# Recognition of a plant UspA domain by a nanobody

The target was a UspA (universal stress protein A) domain-containing protein from flowering plants (Mesangiospermae).

Target sequence: MAAAPAQQKMMVAIDDSECSQYALEWALRNLAPGRLVLLTVQPYAPLGYIPAAAGSPLGPSVVSPELIRSVTEHQRQLAQALVDKAKAICADHGVDAETIIEVGEPKETICEAAEKLNVDLLILGSHSRGPIQRFFLGSVSNYCTHHAKCPVLVVKKKE

Starting nanobody sequence: QVQLQESGGGLVQPGGSLRLSCTASESVDNTYVVGWYRQISGKERELVARIIPSVGKLDYSDSVKGRFTITRDNTKNTVYLQMNSLKRGDTAVYYCNALIAIGKIVEDIWGQGTQVTVSS

The site on the target combined a hydrophobic patch, formed by M10, L31, L121, P151 and L153, with a rim of polar side chains and exposed backbone around Q8, R29–G34, D120 and A148. All structures and binding outcomes described here were computed, and none was measured. Residues are numbered sequentially along each chain, without an antibody numbering scheme. Each design was compared with its parent, the best design up to that point.

## K104→L

In the nanobody's CDR3, K104 hydrogen-bonded to the backbone of target A148 and packed against A148 and K149. Replacing it with leucine was predicted to be harmful, and the starting design remained the parent. No reliable binding pose emerged. Leucine's side chain cannot donate a hydrogen bond, so the substitution probably removed a polar anchor.

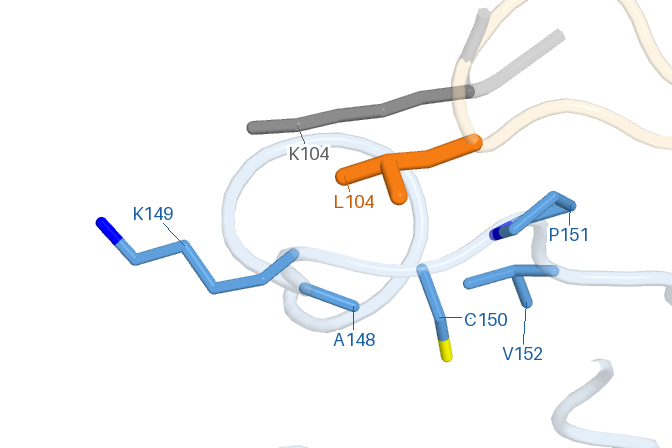
K104→L laid onto the parent's pose near target A148–V152, with the old side chain gray, the new one orange and target residues blue. In every panel, a dashed line is a polar contact in that particular model; the text goes by what most predictions agree on, which may be fewer bonds.

## Y32→F/L99→F

Nanobody Y32, in CDR1, rested on target L121, while L99, in CDR3, rested on target L153. With phenylalanine at both positions, the design ranked worse and was set aside. Its placement on the target was uncertain. Either the missing tyrosine hydroxyl or the extra bulk at 99 could have been responsible.

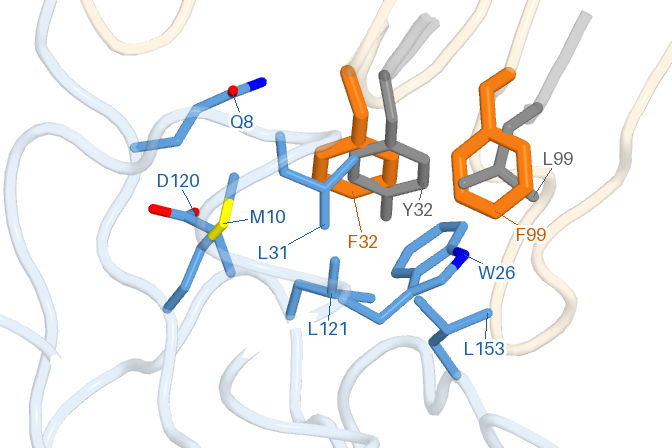
Y32→F/L99→F with target residues including L31, D120, L121 and L153.

## I52→F

I52, in CDR2, packed against target L31 and A32. The phenylalanine design was predicted to bind more tightly and became the parent. Its ring kept both contacts and also reached target N30, suggesting that a longer hydrophobic side chain covered this helix end more fully.

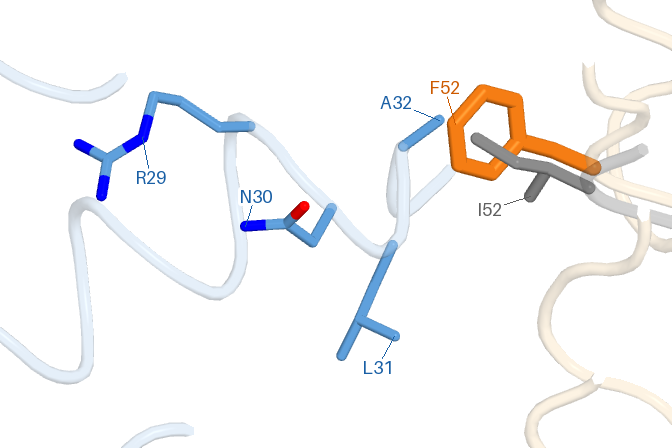
I52→F beside target R29, N30, L31 and A32.

## V55→T

Farther along CDR2, V55 grazed target Q7, A32, P33 and G34. Threonine ranked better and was carried forward. The contacts stayed equally light and did not explain the gain, although a hydroxyl may suit a partly exposed position beside loop backbone better than a methyl group does.

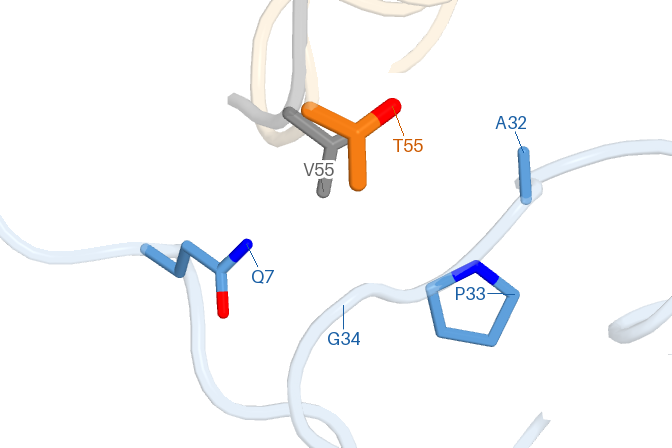
V55→T near target Q7, A32, P33 and G34.

## K57→F

K57, also in CDR2, made only glancing contact with target A32. Phenylalanine here was predicted to be very harmful, and lysine was retained. The ring merely brushed the same alanine. A flexible, charged side chain had apparently been exchanged for a hydrophobic one with little to bury against.

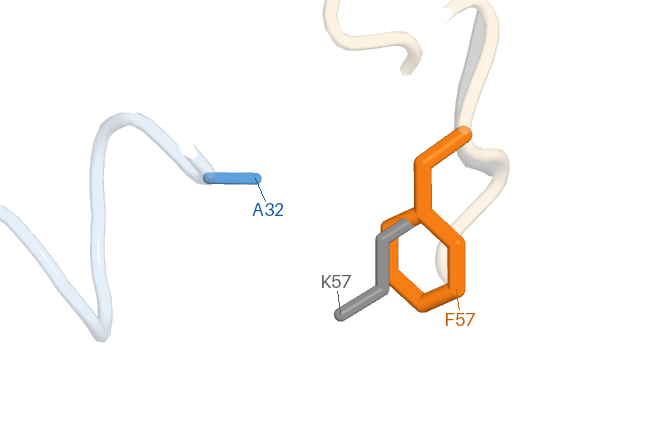
K57→F near target A32.

## K57→W

The same lysine, at the fringe of the interface by target A32, was next changed to tryptophan. This design ranked worse, leaving the parent unchanged. W57 found no stable contact. Hydrogen bonds appeared from the nanobody's T31 backbone to target Q8 and from its S54 to the target G34 backbone, but evidently did not compensate. Both aromatic substitutions were consistent with a position that favored a well-solvated residue.

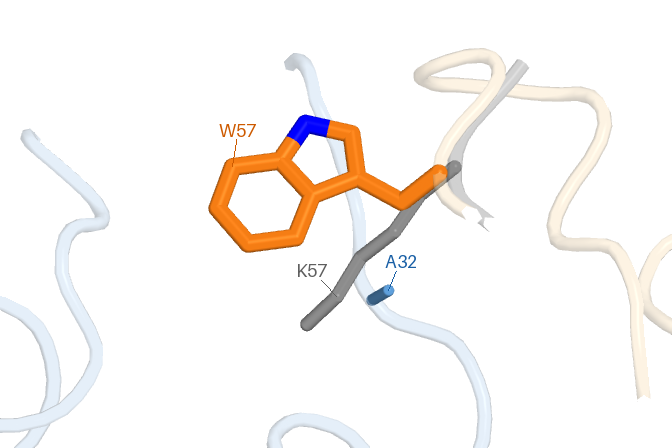
K57→W near target A32.

## N30→F

The nanobody's N30, in CDR1, hydrogen-bonded to target Q8. With phenylalanine in its place, predicted binding was much weaker, and the substitution was dropped. The ring packed on Q8 but could not replace the bond. Hydrogen bonds that the parent made from Y32 to the target D120 backbone and from S54 to the target Q8 backbone also disappeared, so the nonpolar ring seemed to unsettle the surrounding polar network.

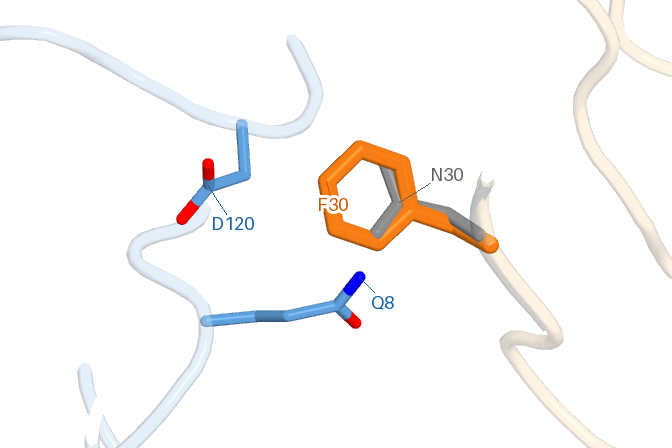
Nanobody N30→F with target Q8 and D120.

## Y32→W

In the parent, Y32 packed against target Q8 and L121 and hydrogen-bonded to the backbone of D120. Tryptophan was predicted to weaken binding, so tyrosine stayed. The indole lay against target M10, L121 and P151, without the Q8 contact or the D120 bond. Broader hydrophobic packing apparently did not make up for a well-placed hydroxyl.

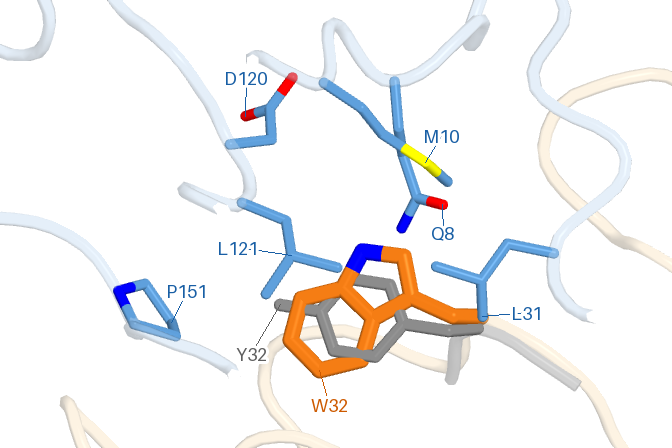
Y32→W among target Q8, M10, L31, D120, L121 and P151.

## N30→R

Nanobody N30, still bonded to target Q8, was then replaced with arginine. The substitution was predicted to be helpful and entered the parent. R30 formed a salt bridge with target D120 and packed against D120 and P151, while the backbone of neighboring T31 took up a hydrogen bond to Q8. Since phenylalanine had fared poorly here, the benefit probably came from combining reach with a complementary charge.

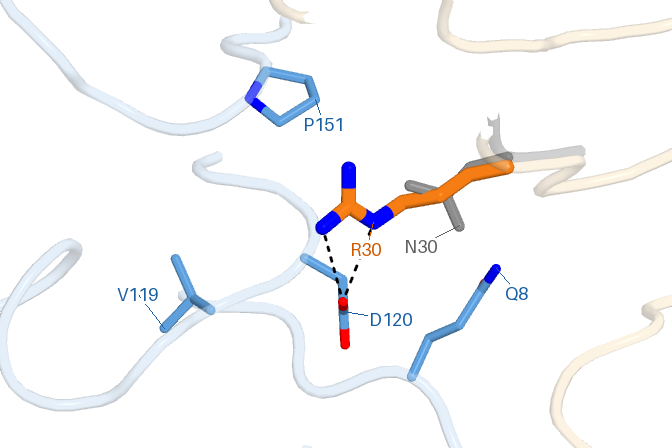
Nanobody N30→R with target Q8, V119, D120 and P151.

## D108→N

D108, late in CDR3, had no persistent contact with the target. Changing it to asparagine was predicted to be harmless but offered no advantage, and the parent was kept. N108 likewise stayed clear of the target, which suggested that this charge mattered little to recognition.

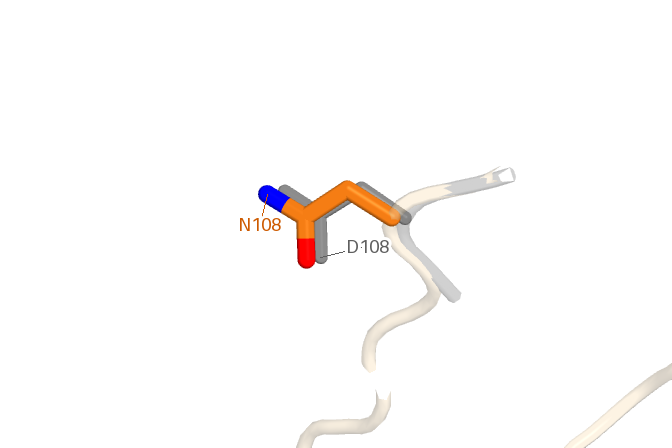
D108→N, with no target residue close enough to be drawn.

## R50→M/T55→V

In CDR2, R50 hydrogen-bonded to target N30 and the backbone of R29, while T55 lightly touched target Q7 and A32–G34. Methionine at 50, together with a return to valine at 55, ranked far worse and was rejected. M50 made no lasting contact, and V55 skimmed the same residues as threonine had. Losing arginine's hydrogen bonds was a plausible cause, but valine had already ranked below threonine, so the penalty could not be assigned to R50→M alone.

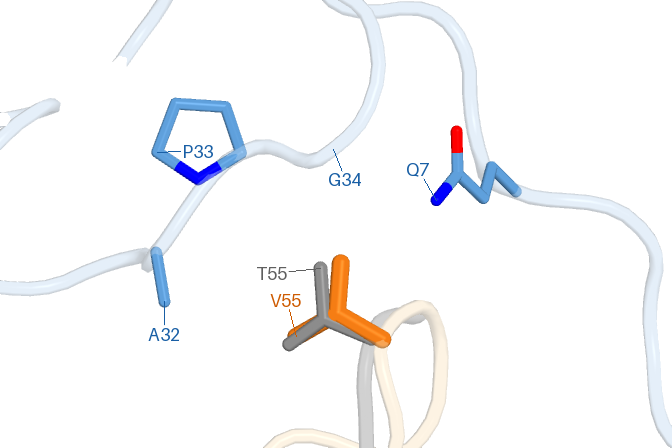
The T55→V substitution of this pair, near target Q7, A32, P33 and G34.

## L99→I

By this stage, nanobody L99 only brushed target L31 and L153. Its isomer isoleucine ranked worse and was not adopted. I99 packed against target W26 instead. The contacts gave no clear explanation, though branching closer to the backbone may have fitted the base of CDR3 less well.

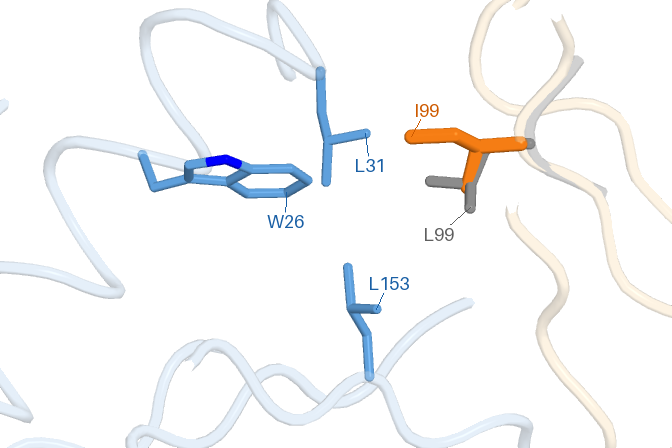
L99→I with target W26, L31 and L153.

## S54→A

S54, in CDR2, packed against target Q8 and hydrogen-bonded to its backbone. The alanine design was predicted to bind more weakly, so serine remained. A54 preserved the packing but lost the bond, pointing to a role for the hydroxyl beside the target's exposed backbone.

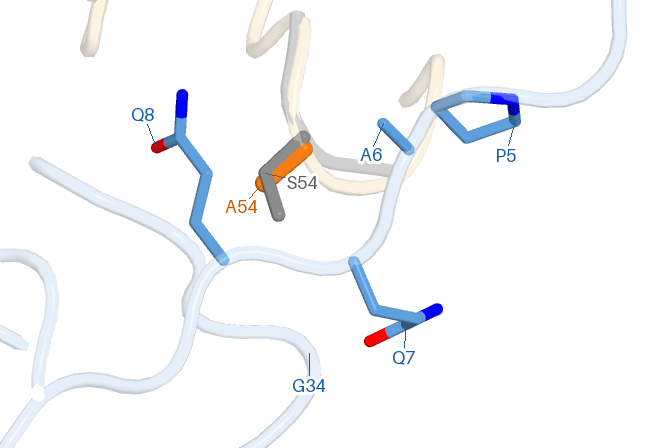
S54→A near target P5–Q8 and G34.

## V34→L/P53→V

V34, in CDR1, had no regular target contact, and P53, in CDR2, only grazed target P5. Leucine at 34 with valine at 53 ranked better, giving a new parent. L34 stayed off the target and V53 just reached Q8, but their neighbors shifted. Nanobody V33 packed on target L31, T55 hydrogen-bonded to the target A32 backbone, and S54 left Q8 and bonded to the target G34 backbone. The gain was therefore probably indirect, through loop adjustment, and neither substitution could be credited separately.

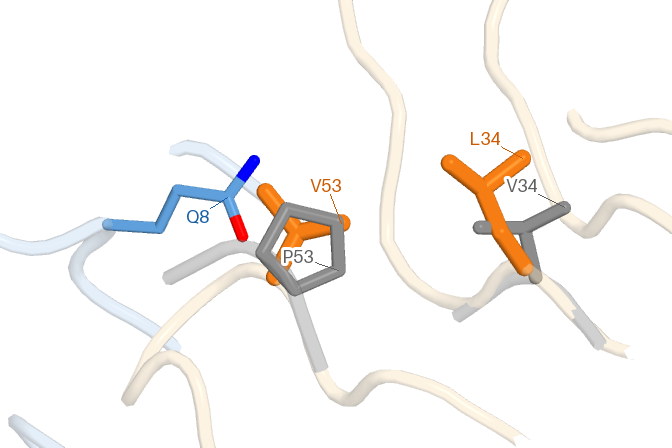
V34→L/P53→V with target Q8.

## Y32→N/S54→R

Y32 lay against target Q8 and L121 and bonded to the D120 backbone, while S54 bonded to the target G34 backbone. Introducing asparagine and arginine, respectively, was predicted to be severely harmful, and the parent stood. The design had no dependable pose. Asparagine probably lacked tyrosine's reach and arginine may have crowded the serine's site, but their effects were not separable.

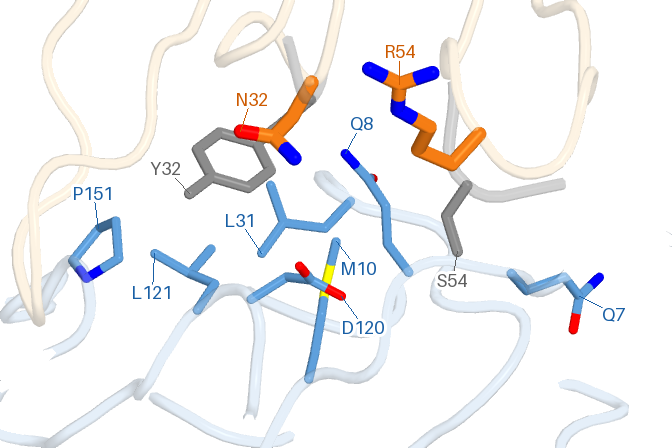
Y32→N/S54→R laid onto the parent's pose, with target residues including Q7, Q8, D120 and L121.

## F52→M

Nanobody F52 covered target N30, L31 and A32. Methionine ranked about level with it, and phenylalanine was kept. M52 covered the same residues. Nearby, S54 gained packing on target P33 and K57 on target A32, while V33 lost its contact with target L31. Hydrophobic reach thus seemed more important here than aromaticity.

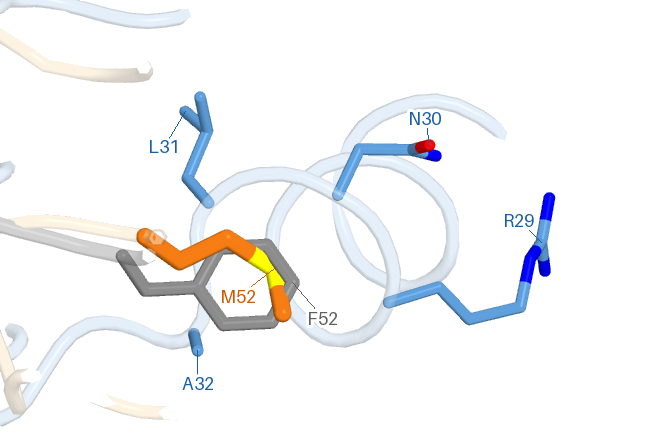
F52→M beside target R29, N30, L31 and A32.

## Y32→G

Y32, with its packing on target Q8 and L121 and its bond to the D120 backbone, was reduced to glycine. Predicted binding fell sharply, and the substitution was discarded. The nanobody adopted a different pose, in which the G32 backbone hydrogen-bonded to target S70, outside the original site. The tyrosine had probably helped to hold the binding orientation, although glycine may also have loosened CDR1.

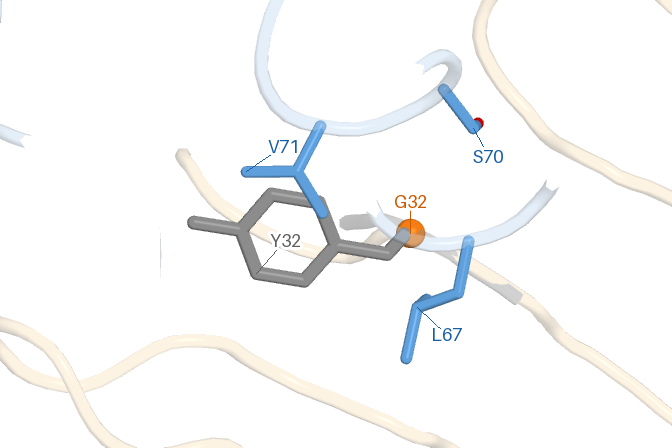
Y32→G, with the parent laid onto the new pose near target L67, S70 and V71.

## What the predictions favored

The best design carried N30→R/V34→L/I52→F/P53→V/V55→T. It ranked far better than the starting nanobody, and its interface was predicted with confidence.

Final nanobody sequence: QVQLQESGGGLVQPGGSLRLSCTASESVDRTYVLGWYRQISGKERELVARIFVSTGKLDYSDSVKGRFTITRDNTKNTVYLQMNSLKRGDTAVYYCNALIAIGKIVEDIWGQGTQVTVSS

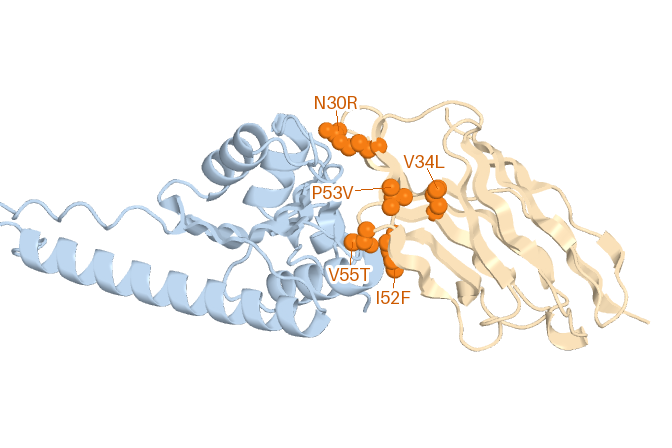
The final complex, with the target pale blue, the nanobody pale orange and the side chains that differ from the start as orange spheres.

The predictions favored a hydrophobic center bordered by well-placed polar groups. In CDR1, this meant a long, positive side chain at 30 facing target D120, and tyrosine at 32 to combine packing on target L121 with a backbone hydrogen bond. In CDR2, it meant phenylalanine or methionine at 52 over target N30–A32, small hydroxyl-bearing residues at 54 and 55 beside the target's loop backbone, and probably arginine at 50 for target N30. In CDR3, lysine at 104 was favored for the target A148 backbone, and leucine over isoleucine at 99. Nanobody V33 on target L31, and A101 and V106 on target P151, completed the packing but were never varied.

The predictions argued against aromatic rings at the nanobody's peripheral position 57, against replacing Y32, and against trading the hydrogen-bonding side chains at 30, 54 and 104 for purely nonpolar ones.